The target is a nuclear transport factor 2 family protein from Actinomycetes.

Target sequence: MSGKEPDPTDFSAVNTLLAAIEKGDMDEVRRCFAPDALTWHNFDEIEQDVHAMAAMLGHLCALSTSRSYEDRRITTVGSQAFLQYTLTAVLHSGGRFRMPAMMRLEVDSDGLVARIEEYFDSRVLDSLAEVS

Starting minibinder sequence: SKREALERLARIVGAEFPEVEKSIAALLDKFLERGDSLPEALRKFRDFALQFGVLPSPTAQRELDRAARN

Computed backbone of the complex, before any changes:
């Protein structure tokens, strides 16, 4: 049985998204997502829209002088991408944020991110409590 | 009761962020409906709030700590 050849899915939005976060460019972050995209985190299992996700990332960017997605590994399967990475940030307080993480992304037919499911140990968020 | 404690905590946090009081109570109820213990639900709420820079006041934090011990 010969199935259809997999469509070449454009995952360039994934790289654009990570770079936009590193730059703190929330307008560019928003443009990487489909309008009805949802994000989800393992520790609270709450779906959030693009506005909420941009607010979360904007908060991290406001607290930090630099951000870097380090040790990136990507595996793609159909319209999905599985990313492993460590997000680091140097905080204005002088503290450090270090988040080893994994995410599963779905990309739609227009090449926009339609869903993110991100897994990390939420204890890393304690670093953010110390700056408030 | 557990419900009364959650409503009290939601009201205390809501007094600092009154526009979100209903969302806080609903969020905590959602965690409890999933089977989280009260301490687990309170920790998840804290982690959720930290992502947005919306932290419980020292008063609300003390109430959260008290509830987590029970």

All structures, and the effect of every swap, are computed predictions rather than measurements.

Round 1 engineers L50D into the starting design, and the swap is predicted to loosen binding. On the binder's third helix, L50 rests against target L125 and A129, whereas the aspartate variant cannot be placed reliably on the target. A likely reason is that these nonpolar neighbours offer a carboxylate nothing in return for the water it would shed. Leucine stays.

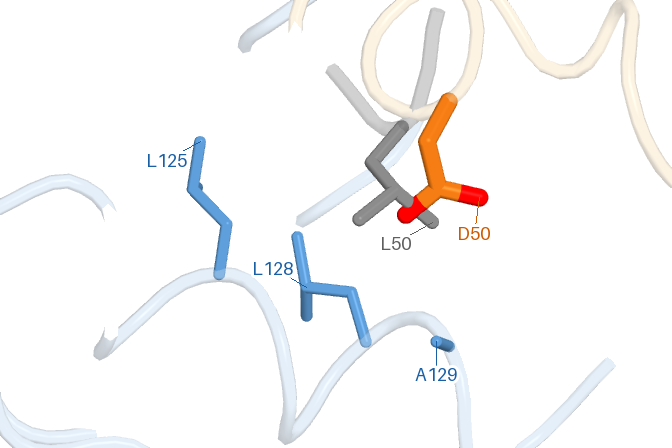
L50D overlaid on the earlier pose, with the old side chain gray, the new one orange, and target L125, L128 and A129 blue. In every panel, a dashed line is a polar contact in that particular model; the text follows the consensus of the predictions, so the two can differ.

In round 2, predicted binding strength for G53Q is lower than for the starting design. G53 lies in a binder loop and only grazes target H59. With glutamine there, no convincing complex forms in the model. The loop may need glycine's backbone freedom or small size, though the contacts do not settle this. The swap is dropped.

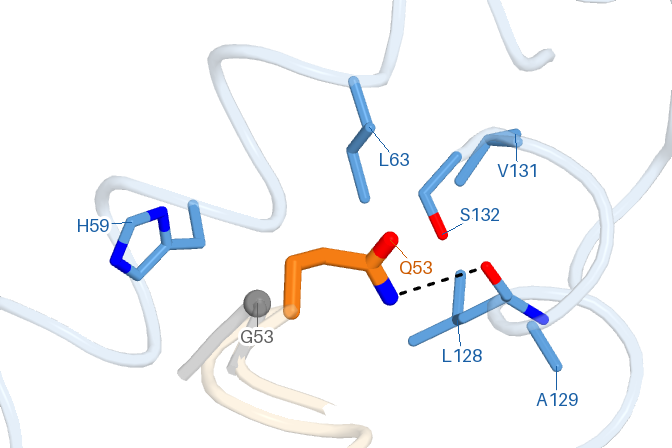
G53Q, with target residues including H59, L63 and L128.

Round 3, R34K, gives predicted affinity on a par with the start. From the binder's second helix, R34 hydrogen-bonds to the backbone of target D44 and E45 and leans on E45. Lysine forms a salt bridge with E45 instead, while binder F31 loses touch with target D44. One polar attachment may simply replace another, and R34 is kept.

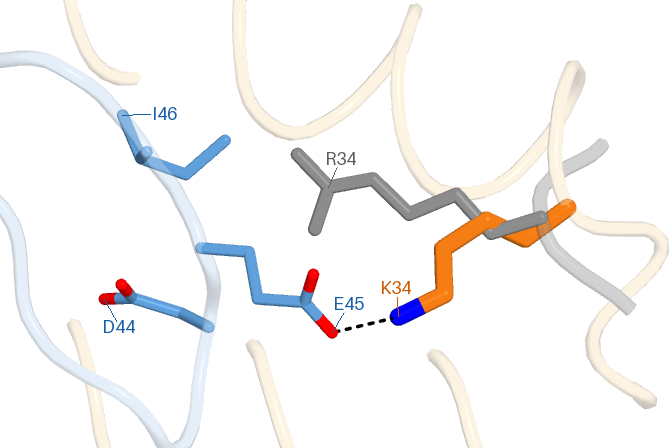
R34K beside target D44, E45 and I46.

In round 4, R34M seems to leave the modelled affinity intact. Methionine gives up arginine's hydrogen bonds and just brushes target E45, and binder F31 again leaves target D44. However, binder K30 now lies against E45 and hydrogen-bonds to its backbone, which may compensate. The start remains the best design so far.

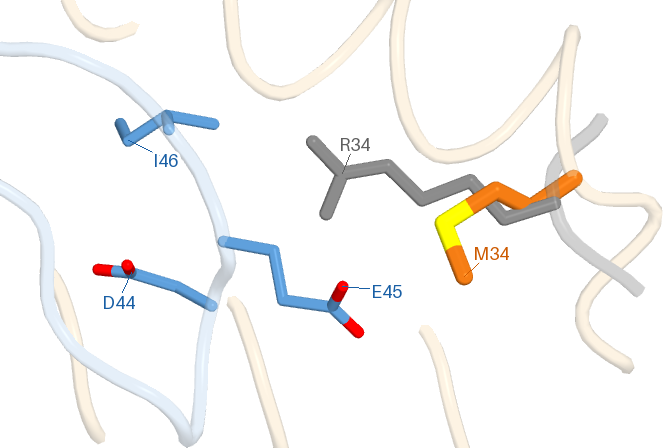
R34M with target D44, E45 and I46.

Once L50M is made in round 5, the binder is expected to grip more loosely than the best design so far. Leucine's fit against target L125 and A129 gives way to an uncertain binding arrangement. Methionine is also hydrophobic, but it is unbranched and more flexible, so this patch appears to select for shape as well. The swap is set aside.

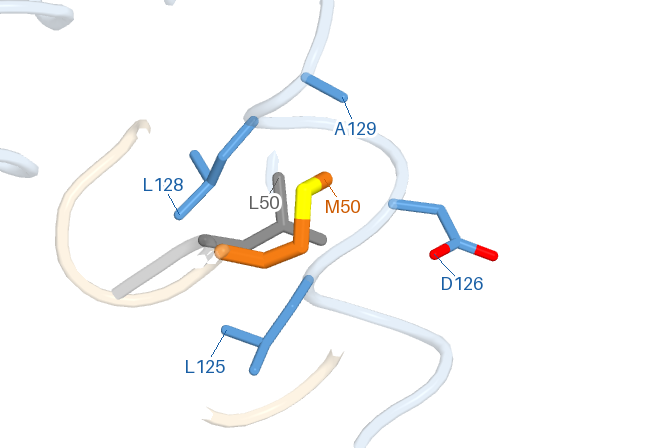
L50M near target L125, D126, L128 and A129.

In round 6, the computed effect of F48L on binding is favorable. F48, on the binder's third helix, only skims target F43, D44 and Q48, while leucine settles against target I46. Binder A26 also reaches I46, and binder R34 trades its hydrogen bond to the backbone of target E45 for a salt bridge with that residue. Packing is lost between binder F31 and target D44, and between binder D47 and target S122. The smaller side chain may let both helices sit better around I46, and F48L is carried forward.

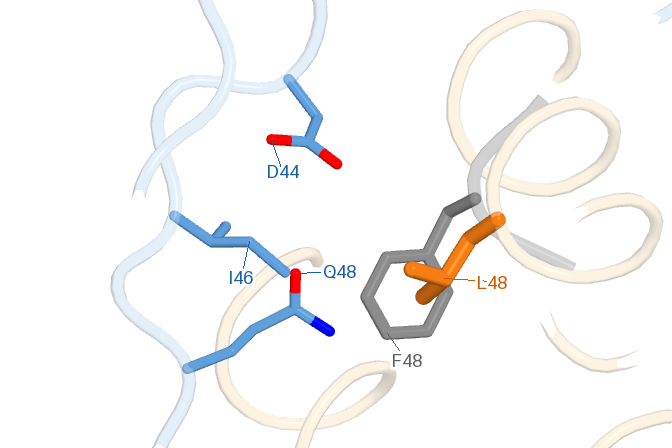
F48L alongside target D44, I46 and Q48.

Engineered into the F48L design in round 7, P56D tightens predicted binding by a wide margin. The proline, in a binder loop, has no consistent target partner. Aspartate makes only glancing contact with target H59, while binder S23 comes to rest on target Q48. These small changes do not explain so large a gain, though replacing proline may let the loop take a more suitable shape. The best design so far now carries F48L and P56D.

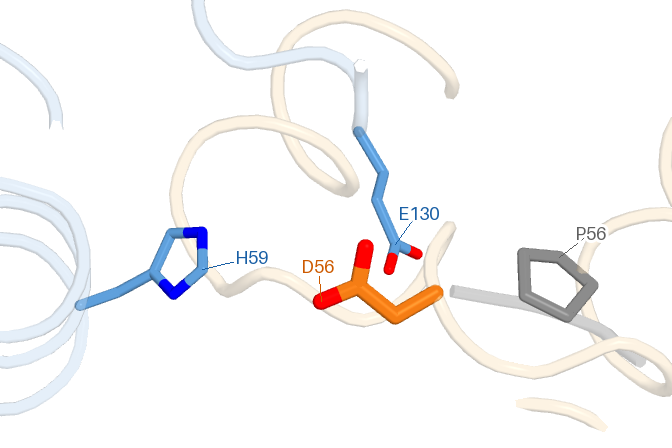
P56D with target H59 and E130, the old binder superimposed on the new pose.

In round 8, modelled binding strength for R46Y is far lower than for the best design so far. R46, on the binder's third helix, forms a salt bridge with target D126. Tyrosine cannot supply the positive charge, and the variant finds no dependable position on the target. The charge pair probably matters all the more because binder D47 also sits near D126. Arginine stays.

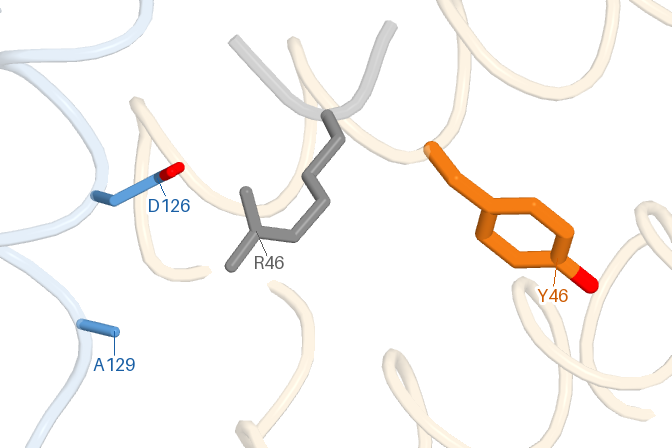
R46Y laid onto the earlier pose, beside target D126 and A129.

Round 9, L27N, brings a predicted loss of affinity. Both side chains reach from the binder's second helix to target I46. In the variant, binder F31 meets target D44 and I46, and binder R34 hydrogen-bonds to the D44 backbone, but binder S23 and A26 part from target Q48 and I46, respectively. A polar amide is probably a poorer cover for isoleucine than leucine is, so L27 is retained.

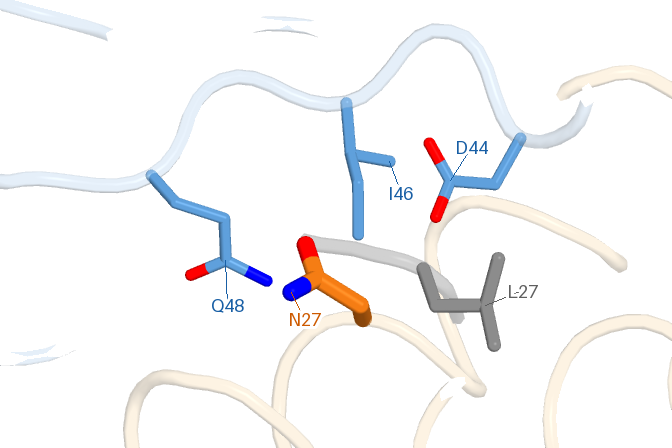
L27N with target D44, I46 and Q48.

In round 10, Q51D seems to diminish the computed affinity sharply. Q51 extends from the binder's third helix to lie against target M56 and L125, and with aspartate the placement of the binder becomes unreliable. The shorter side chain likely loses that reach while bringing a charge up to a nonpolar surface. Glutamine stays.

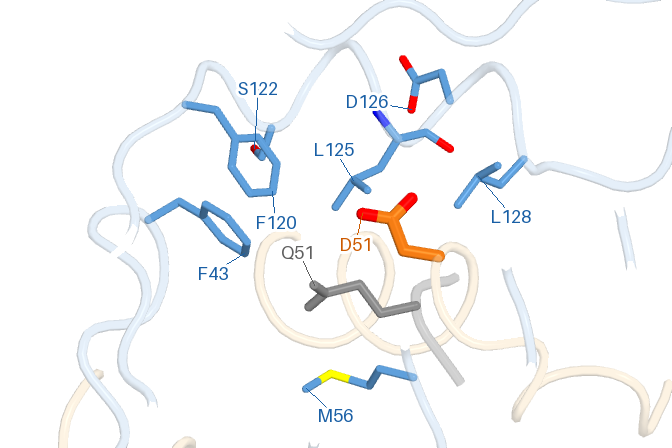
Q51D overlaid on the earlier pose, with target residues including F43, M56 and L125.

With F52Q made in round 11, the binder is predicted to hold the target far more loosely than the best design so far does. F52, also on the third helix, covers target A52, A55 and M56. The glutamine variant yields no trustworthy complex, suggesting that an amide cannot stand in for a broad hydrophobic ring on this target helix. The swap is discarded.

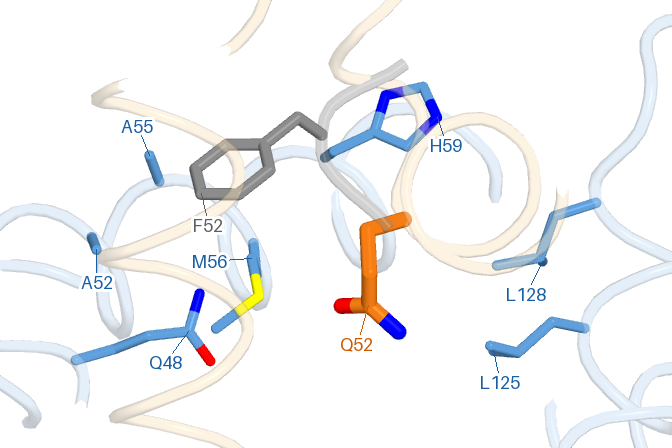
F52Q placed on the earlier pose, with target residues including A52, A55 and M56.

In round 12, the predicted effect of F52M is strongly unfavorable. Methionine keeps the ring's contacts with target A52 and M56 but misses A55. Together with the glutamine result, this suggests that the site needs phenylalanine's width and rigidity as well as its nonpolar character. The binder keeps F52.

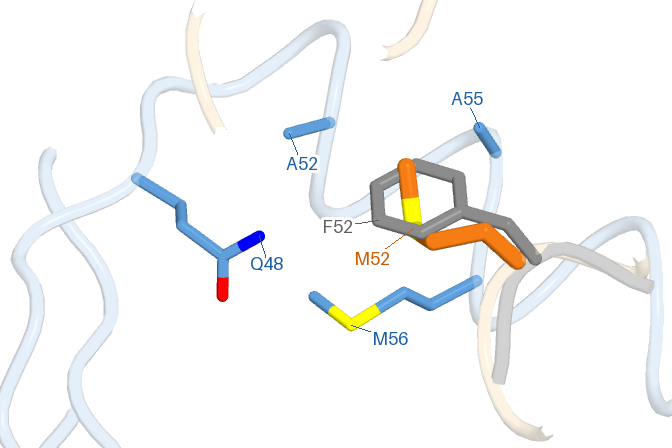
F52M with target Q48, A52, A55 and M56.

Built into the best design so far in round 13, L27Q loosens modelled binding. Like leucine, glutamine touches target I46. Binder R34 gains a hydrogen bond to the backbone of target D44, while binder S23 loses target Q48. Both amides tried here keep the I46 contact yet fare worse, which points to a preference for a hydrophobic partner. L27 stays.

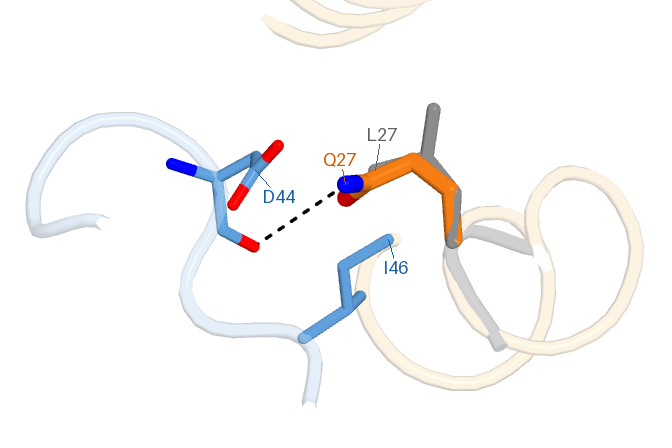
L27Q next to target D44 and I46.

In round 14, predicted binding strength for L50I is higher than for the best design so far. Isoleucine preserves leucine's contacts with target L125 and A129 and adds L128. Its branch close to the backbone appears to fit this hydrophobic helix face better than leucine does, without aspartate's charge or methionine's flexibility. L50I joins F48L and P56D.

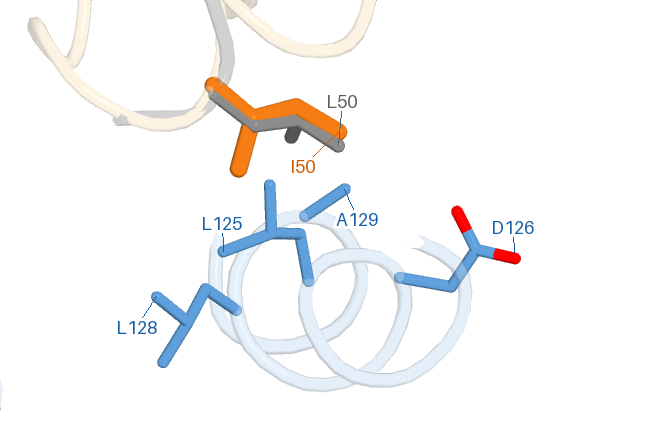
L50I with target L125, D126, L128 and A129.

Round 15, A49F, gives a gain in predicted affinity. Neither residue at this position on the binder's third helix makes lasting contact with the target, and the only change is that binder Q51 no longer rests on target F43. The contacts do not explain the gain, although an effect on the binder's own packing is possible. A49F is carried forward too.

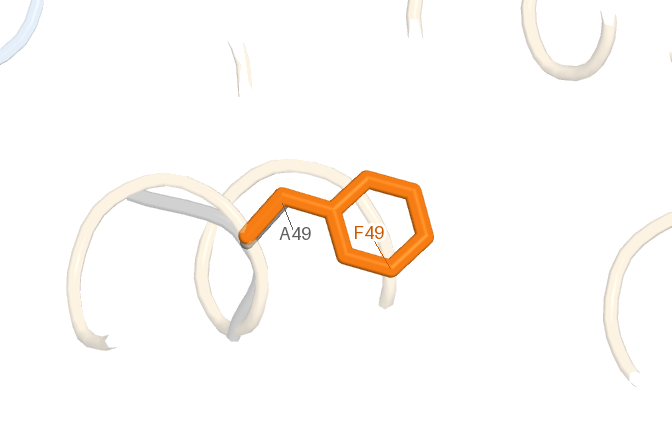
A49F on the binder, with no target residue close enough to be drawn.

In round 16, L48E is expected to diminish affinity greatly. By now, binder L48 has only light contact with target I46 and Q48. Glutamate hydrogen-bonds to Q48 but brings its negative charge close to target D44. Binder K30 also gains contact with I46 and a hydrogen bond to the backbone of target E45. Repulsion from D44 plausibly outweighs these additions, and leucine is kept.

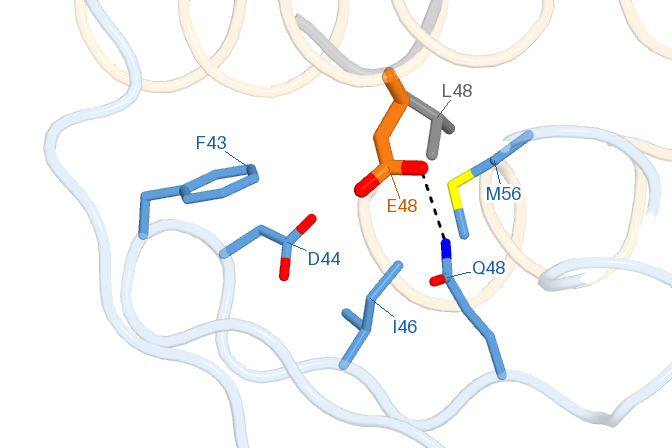
L48E among target F43, D44, I46, Q48 and M56.

Once R34A is made in round 17, the binder is predicted to grip about as tightly as the best design so far. Alanine loses arginine's salt bridge to target E45 and finds no steady partner, while binder K30 picks up a hydrogen bond to the E45 backbone. Together with the lysine and methionine results, this suggests that the arginine is dispensable. With no gain from the swap, R34 stays.

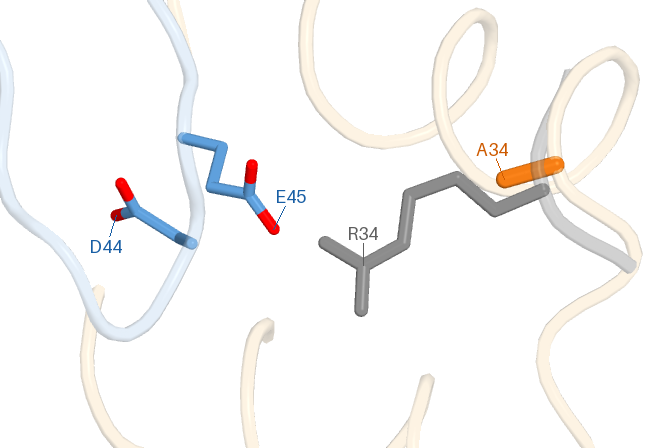
R34A near target D44 and E45.

The best design overall combines F48L, A49F, L50I and P56D. It is predicted to bind far better than the start, and its interface is modelled with confidence.

Final sequence: SKREALERLARIVGAEFPEVEKSIAALLDKFLERGDSLPEALRKFRDLFIQFGVLDSPTAQRELDRAARN

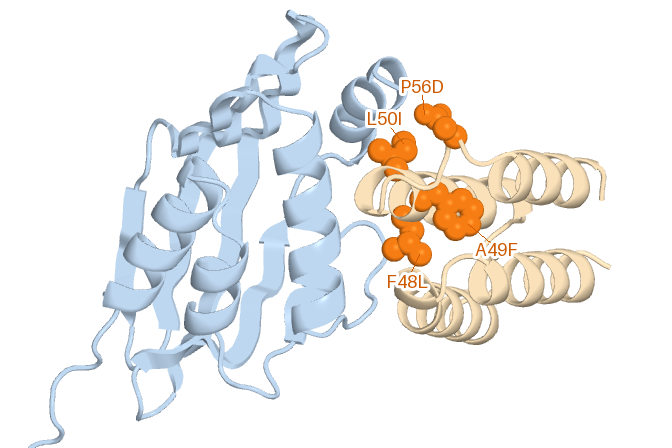
The whole final complex, with the target pale blue, the binder pale orange, and side chains that differ from the start as orange spheres.

Against this target, the predictions favor well-shaped hydrophobic side chains on the binder's third helix: phenylalanine at 52 over target A52, A55 and M56, and isoleucine at 50 against target L125, L128 and A129. Between them, glutamine at 51 reaches target M56 and L125, while arginine at 46 pairs with target D126. On the second helix, leucine is preferred at 27 to cover target I46.

Leucine is also the best of the residues tried at binder position 48, and glycine does better than glutamine at 53. Phenylalanine at 49 and aspartate at 56 are favored for reasons the contacts leave open, whereas position 34 tolerates lysine, methionine or alanine. The predictions argue against acidic side chains at binder positions 48, 50 and 51, amides at 27 and 52, methionine at 50 and 52, and trading the positive charge at 46 for tyrosine.